The starting design is a 116-residue nanobody (VHH) modelled against a lysozyme from Gammaproteobacteria. All structures are computed, and every statement about binding is inferred from them rather than measured.

Target sequence: MRNIDTLIIHCSATPPNMDIGVTQIRDWHVNGNGWSDVGYHYVIRRNGSVEQGRPVERSGAHARGHNAASIAACLVGGVDGNQHPVSNFTKAQWSSLSALVDEILQDHGPLRVIGHRDVDPGKSCPCFDVGAWHGQA

Starting design: QVQLQESGGGLVQPGGSLRLSCAASGDIRKFMMLGWYRQSPGKQRELVATIFTGGGTIHVYSVKGRFTISRENAKNAWYLQMNSLKPEDTGVYYCHAAKYGYDSSWGQGTQVTVSS

This is the structural model for those sequences.
Amino acid sequence: MRNIDTLIIHCSATPPNMDIGVTQIRDWHVNGNGWSDVGYHYVIRRNGSVEQGRPVERSGAHARGHNAASIAACLVGGVDGNQHPVSNFTKAQWSSLSALVDEILQDHGPLRVIGHRDVDPGKSCPCFDVGAWHGQA
Amino acid sequence: QVQLQESGGGLVQPGGSLRLSCAASGDIRKFMMLGWYRQSPGKQRELVATIFTGGGTIHVYSVKGRFTISRENAKNAWYLQMNSLKPEDTGVYYCHAAKYGYDSSWGQGTQVTVSS
């Protein structure tokens, strides 16, 4: 089992009416990028359903230099119709994200809970301040 | 950046059909999604349809059953077949290609006018 110290939150950078899940994202990563599997460990659909991605015991493909020691969860959304970054996640998605984070921390012990943009300053993903959201205020 | 060029827009009667084409300057298989968006007068740009690398599609509710997105990887092109056109389909149609994340390209748009 790899050593995990971080949970990184992502978004799919898709508009609200694009109702996708792990199946579509896996297709992009496998057939588009030539990867062996989807890069995220979890995907949270617009309706709040939490879908399993790549098995947690395997390194993801989601943040260069950070994949080996992290778990990745992806919220579907994060842009408007002009592809501009916006925090546009649904109430169901916020509830599911909170529950998923609690479950991961229970299963893996204390982890840093951060956003993609916290390790890649050029990114807007996941289009909100994860640290502030997680309750560090 | 890949350059995108729309064609096929025009003026059409209600109930008519048009086929939009988007030609790309590079390999379209590198994009996670290929799409069509539209901007109606006085409204924001909105998704119409998307086709993914594996061939799966999403069509928004207002066009489902009337519009069909398709792709030809060998020609670096994708299409929107628009049937049973209505006046509310009037707008500028943009093709869109996106890599993972925010890396995306837009065409310049083609006007579609459905007028009784």
């Amino acid at each position: 089992m790899r050593n995990i110290d971080t949970l990184i939150i992502h978004c799919s950078a898709t508009p609200p009416n694009m109702d996708i899940g792990v199946t579509q994202i896996r297709d992009w990563h496998v057939n588009g990028n030539g990867w062996s599997d989807v890069g995220y460990h979890y995907v949270i659909r617009r309706n709040g359903s939490v879908e399993q991605g790549r098995p947690v015991e395997r390194s993801g493909a989601h943040a260069r230099g950070h994949n080996a020691a992290s778990i990745a969860a992806c919220l579907v959304g994060g842009v408007d119709g002009n592809q501009h970054p916006v925090s546009n996640f649904t109430k169901a998605q916020w509830s599911s994200l909170s529950a998923l984070v609690d479950e991961i921390l229970q299963d893996h012990g204390p982890l840093r809970v951060i956003g993609h943009r916290d390790v890649d300053p050029g990114k807007s993903c996941p289009c909100f301040d994860v640290g502030a959201w997680h309750g560090q205020a | 950046q890949v350059q995108l060029q729309e064609s096929g827009g025009g003026l059409v009667q209600p109930g008519g059909s048009l086929r939009l084409s988007c030609a790309a300057s590079g390999d379209i298989r590198k994009f996670m999604m290929l799409g069509w968006y539209r901007q109606s007068p006085g409204k924001q740009r909105e998704l119409v349809a998307t086709i993914f690398t594996g061939g799966g599609t999403i069509h928004v509710y207002s066009v489902k059953g009337r519009f069909t997105i398709s792709r030809e990887n060998a020609k670096n092109a994708w299409y929107l077949q628009m049937n049973s056109l209505k006046p509310e389909d009037t707008g500028v149609y943009y093709c869109h290609a996106a890599k993972y994340g925010y890396d995306s390209s837009w065409g310049q748009g083609t006007q579609v006018t459905v007028s009784s």

Numbering is sequential along each chain and follows no antibody scheme. The binder's CDR1 and CDR2 cover a hydrophobic patch around target Met18 and Trp28, using Met32, Met33, Thr50, Phe52 and Ile58. Its CDR3 reaches target Ala13, Tyr40 and Gln83, while framework residues Tyr37, Leu47, Val60 and Trp106 rest against target loops. Each variant is built on and compared with the current lead, initially this design.

Following G54R/Y102M, the binder is predicted to bind far more weakly. Beforehand, its Gly54 backbone in CDR2 hydrogen-bonds to target Asp27, and its Tyr102 in CDR3 lies against target Ala13. The variant cannot be placed reliably on the target, so there are no new contacts to interpret, and neither replacement can be blamed alone.

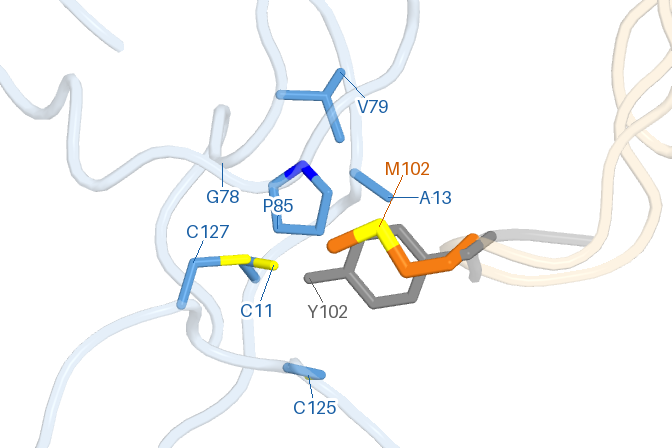
Y102M near target Ala13, Val79, Pro85 and Cys125, with the old side chain gray, the new one orange and target residues blue. The close-ups each come from a single predicted structure, whose polar contacts are dashed; a bond that most other predictions lack is treated as absent in the text.

The predicted effect of S104Q on affinity is detrimental. Ser104 in CDR3 only grazes target Gln83, whereas the longer glutamine settles against it. No hydrogen bond appears, so the added contact may not repay the cost of confining a flexible polar side chain.

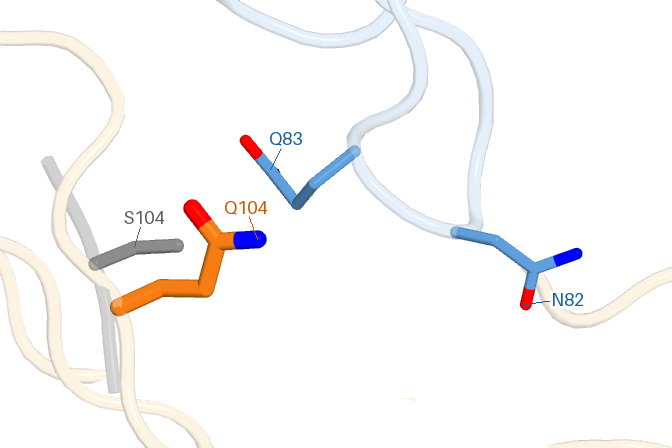
S104Q beside target Asn82 and Gln83.

The M33F variant is modelled as a worse binder than the current lead. Met33 in CDR1 contacts target Met18 and Trp28. Phenylalanine keeps both and adds target Thr14, while binder Tyr102 gains target Pro85. These gains do not explain the decline, though flexible methionine may fit the patch better than a rigid ring.

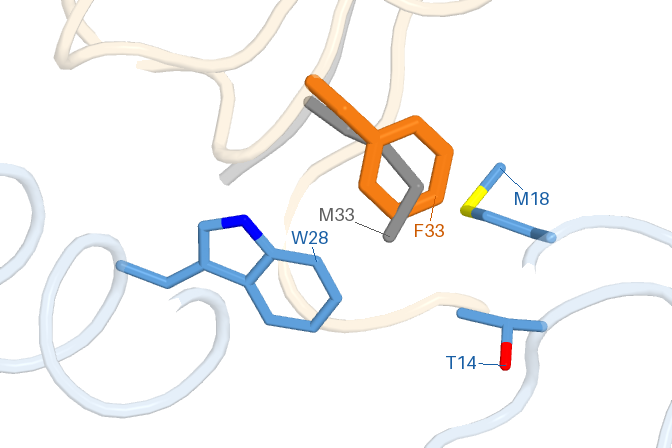
M33F with target Thr14, Met18 and Trp28.

Following T53A, the binder is expected to bind about as strongly as before. Thr53 in CDR2 rests on target Asn31, while the smaller alanine only skims Asp27, Asn31 and Gly32. Binder Trp106 gains target Gln83, and binder Phe52 loses target Trp28. The threonine hydroxyl appears dispensable, but the starting design remains the current lead.

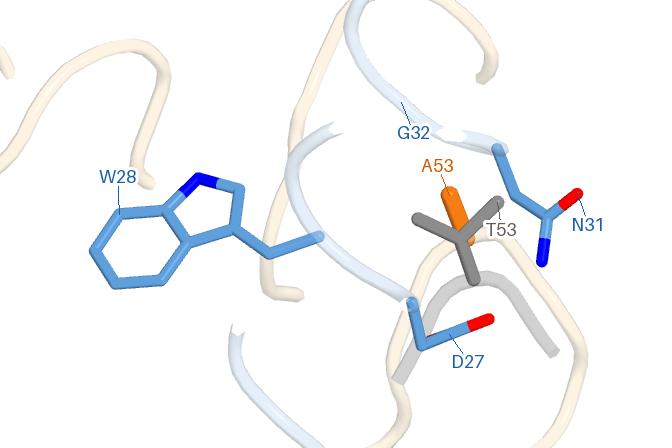
T53A with target Asp27, Trp28, Asn31 and Gly32.

The computed effect of T53A/A98K on affinity is beneficial. Ala98 in CDR3 has no stable partner, but lysine reaches out to hydrogen-bond with the target's Ala13 backbone and with its Gln83. Binder Ala53 retains contact with target Asn31, and binder Trp106 again gains target Gln83. Because T53A alone is neutral, the gain probably comes from the lysine, whose long chain delivers a donor to acceptors beyond alanine's reach. Both replacements are carried forward.

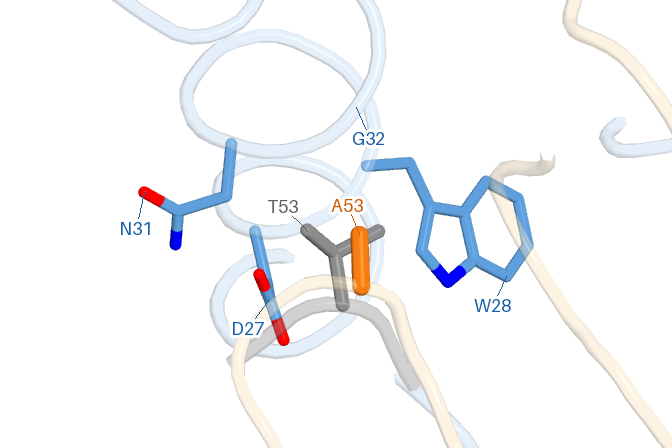
T53A, from the T53A/A98K variant, beside target Asp27, Trp28, Asn31 and Gly32.

The F52V variant is a worse predicted binder than the current lead. Phe52 in CDR2 spans Gln24 and Trp28 on a target helix, and valine retains only Trp28. A short, branched side chain seems unable to bridge these neighbouring helical turns.

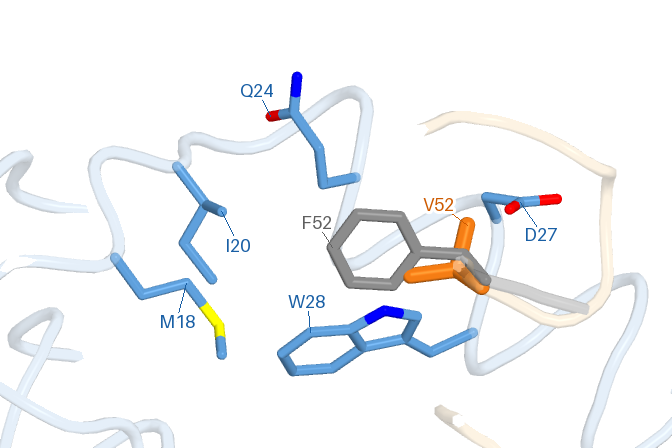
F52V with target Met18, Ile20, Gln24, Asp27 and Trp28.

Following M32L, modelled binding is about as strong as before. Met32 in CDR1 leans on target Trp28, and leucine keeps that contact while adding target Gly32. Exchanging hydrophobic side chains of similar size apparently changes little, and the replacement is not kept.

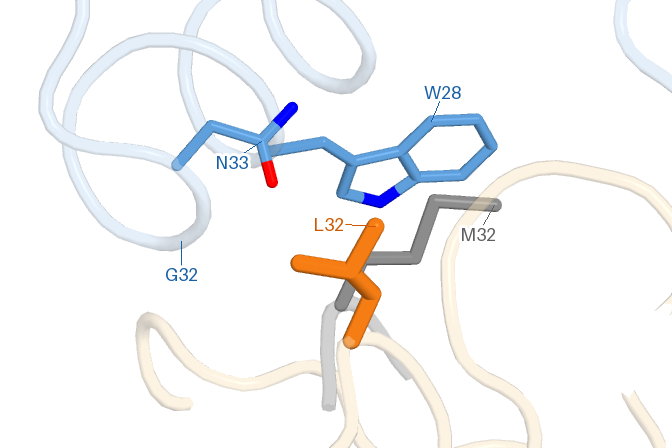
M32L near target Trp28, Gly32 and Asn33.

No appreciable effect on affinity is expected from G54H. The backbone hydrogen bond from binder Gly54 to target Asp27 gives way to histidine packing against Asp27 and Asn31, which may compensate. The position can therefore accommodate a sizeable side chain, although the current lead keeps glycine.

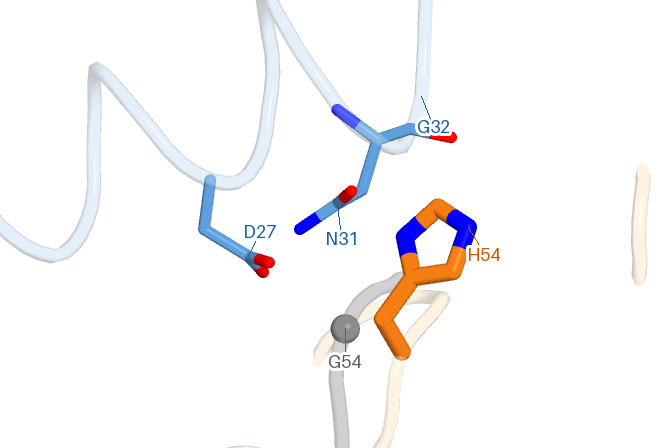
G54H beside target Asp27, Asn31 and Gly32.

The S104L variant is computed to be a worse binder than the current lead. Leucine presses against target Gln83, which binder Ser104 scarcely reaches. Polar glutamine and nonpolar leucine both lose ground here, suggesting that the problem is added bulk.

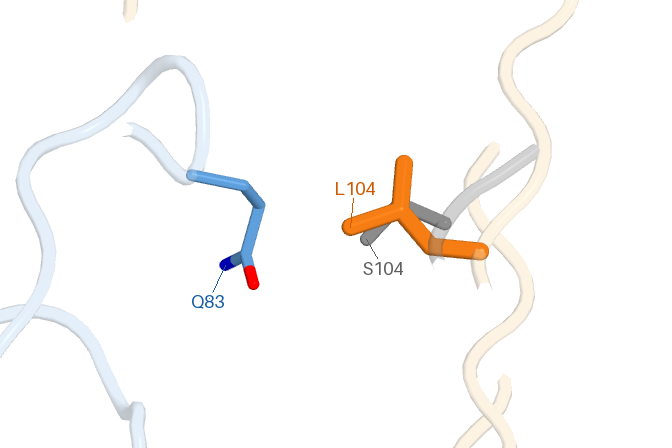
S104L next to target Gln83.

Following K30D/G55M, predicted binding is far weaker. Binder position 30 in CDR1 has no lasting target contact with either charge. In CDR2, Gly55 brushes target Asp27, and methionine makes only glancing contact with Thr23 and Asp27. The binder nevertheless shifts on the target: its Lys98 loses the hydrogen bonds to target Ala13 and Gln83, and its Ile58 leaves target Ile20. These losses plausibly explain the drop, but the roles of the charge reversal and the lost glycine cannot be separated.

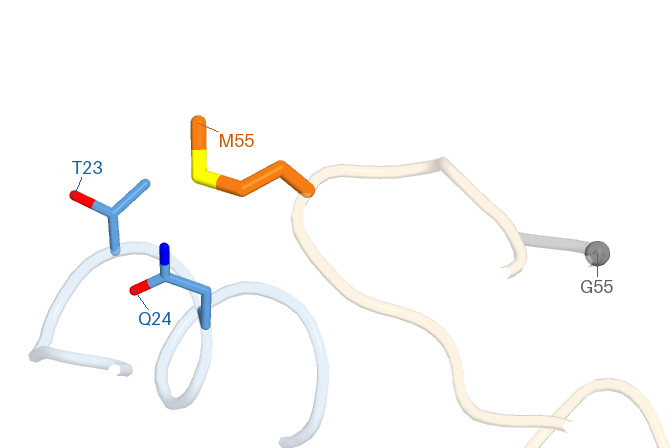
G55M near target Thr23 and Gln24, with the old binder laid onto the new pose.

Essentially no effect on affinity is predicted for F52M. Methionine at this CDR2 position reaches both target Gln24 and Trp28, as phenylalanine does, although binder Ile58 loses target Ile20. Set beside the valine result, this suggests that reach matters more than aromaticity. Phenylalanine stays in the current lead.

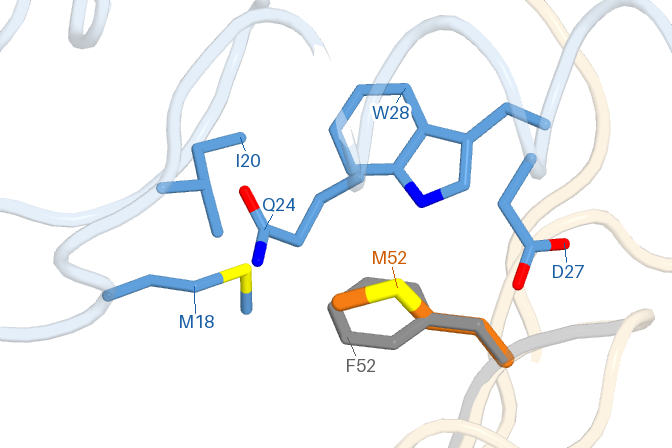
F52M with target Met18, Ile20, Gln24, Asp27 and Trp28.

The M32G variant is predicted to be a better binder than the current lead. Binder Met32 lies against target Trp28, whereas glycine hardly meets Trp28 or Gly32 of the target. Meanwhile, binder Tyr100 regains a hydrogen bond to target Tyr40 seen in the starting design. Since leucine is neutral here, removing the side chain may give the binder's loops room or flexibility to settle. M32G is carried forward.

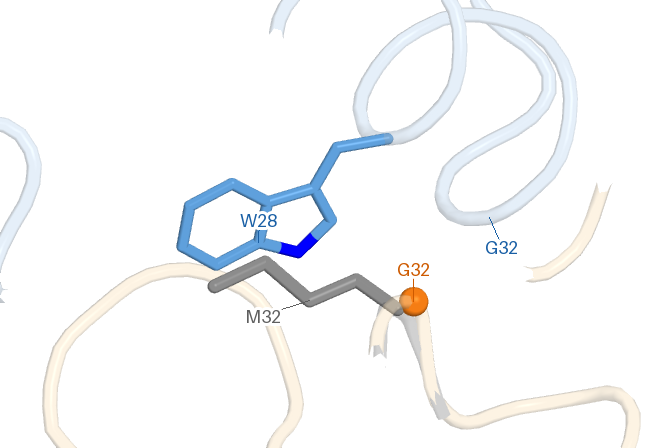
M32G beside target Trp28 and Gly32.

The modelled effect of Y100D on affinity is beneficial. Tyr100 in CDR3 contacts target His29 and Trp35 and hydrogen-bonds to target Tyr40. Aspartate gives these up and only grazes target Trp28, but neighbouring binder Lys99 gains a backbone hydrogen bond to that tryptophan. The smaller residue may let the loop sit more favourably, and the bond to target Tyr40 is evidently not essential. Y100D joins the current lead.

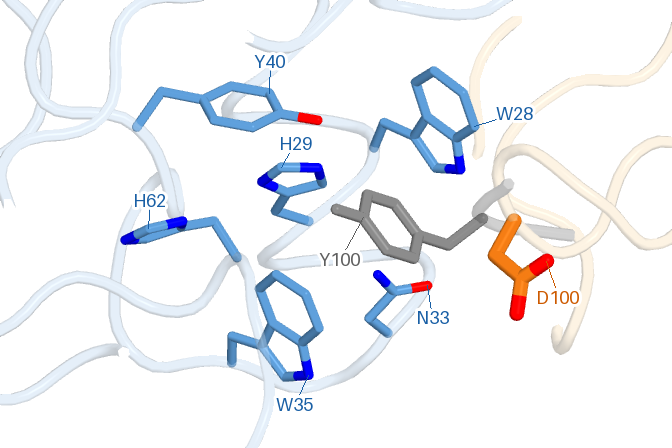
Y100D among target Trp28, His29, Trp35 and Tyr40.

Following I58T, the binder is computed to bind about as strongly as before. Ile58 in CDR2 sits against target Ile20, while threonine only skirts Met18, Asp19 and Ile20. Binder Leu47 gains target Pro15. The weakened hydrophobic contact seems either minor or offset, and the replacement is not adopted.

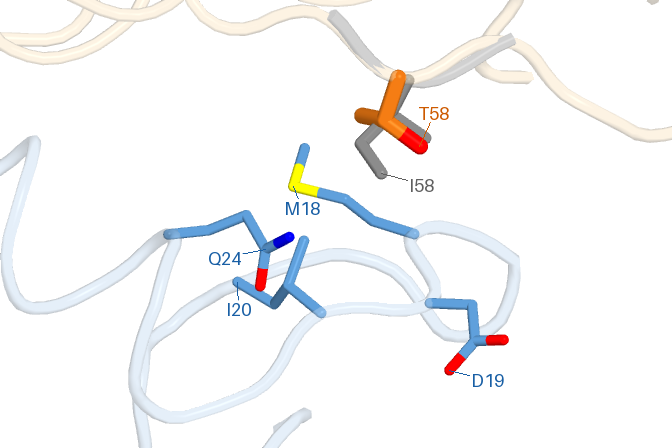
I58T near target Met18, Asp19, Ile20 and Gln24.

The Y102F variant is expected to be about as good a binder as the current lead. Tyr102 in CDR3 contacts target Lys123 and Cys125. Without the hydroxyl, the ring lies among target Ala13, Val79, Pro85, Ser124, Cys125 and Cys127. This largely nonpolar setting should suit phenylalanine, yet the broader contact brings no clear gain, and tyrosine is retained.

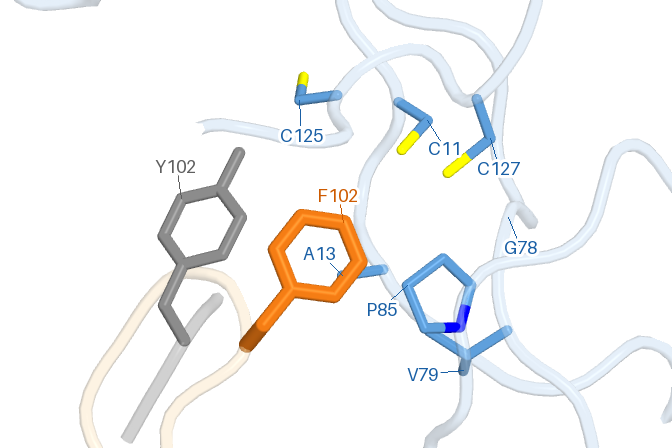
Y102F among target Ala13, Val79, Pro85, Cys125 and Cys127.

The best design overall carries M32G/T53A/A98K/Y100D. It is predicted to bind far better than the starting design, and its interface is modelled with confidence.

Final design: QVQLQESGGGLVQPGGSLRLSCAASGDIRKFGMLGWYRQSPGKQRELVATIFAGGGTIHVYSVKGRFTISRENAKNAWYLQMNSLKPEDTGVYYCHAKKDGYDSSWGQGTQVTVSS

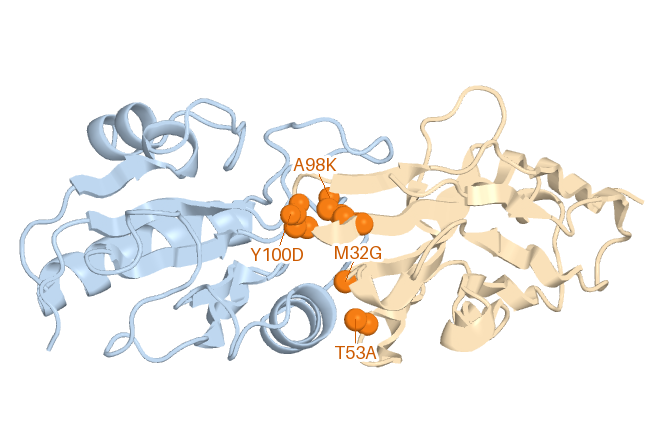
The final complex, with the target pale blue, the binder pale orange and the side chains that differ from the start as orange spheres.

Against this target, the predictions favor a binder that covers the target's Met18 and Trp28 patch with well-fitting side chains and adds hydrogen bonds around it. Binder position 33 prefers methionine to phenylalanine, and position 52 needs the reach of phenylalanine or methionine toward target Gln24. A long donor, lysine, at binder position 98 engages the target's Ala13 backbone and Gln83. Glycine at 32 and aspartate at 100 are preferred to the larger originals, and backbone hydrogen bonds link binder Gly54 and Lys99 to target Asp27 and Trp28, respectively. The framework completes the interface, with Tyr37, Arg45 and Trp106 along the target's Gly81 to Gln83 loop.

Binder positions 53, 54, 58 and 102 tolerate alanine, histidine, threonine and phenylalanine, respectively. The predictions disfavor added bulk at 104, a short side chain at 52 and, most strongly, the pairs G54R/Y102M and K30D/G55M. Extra packing alone is a poor guide here, since each predicted improvement comes with a newly formed hydrogen bond.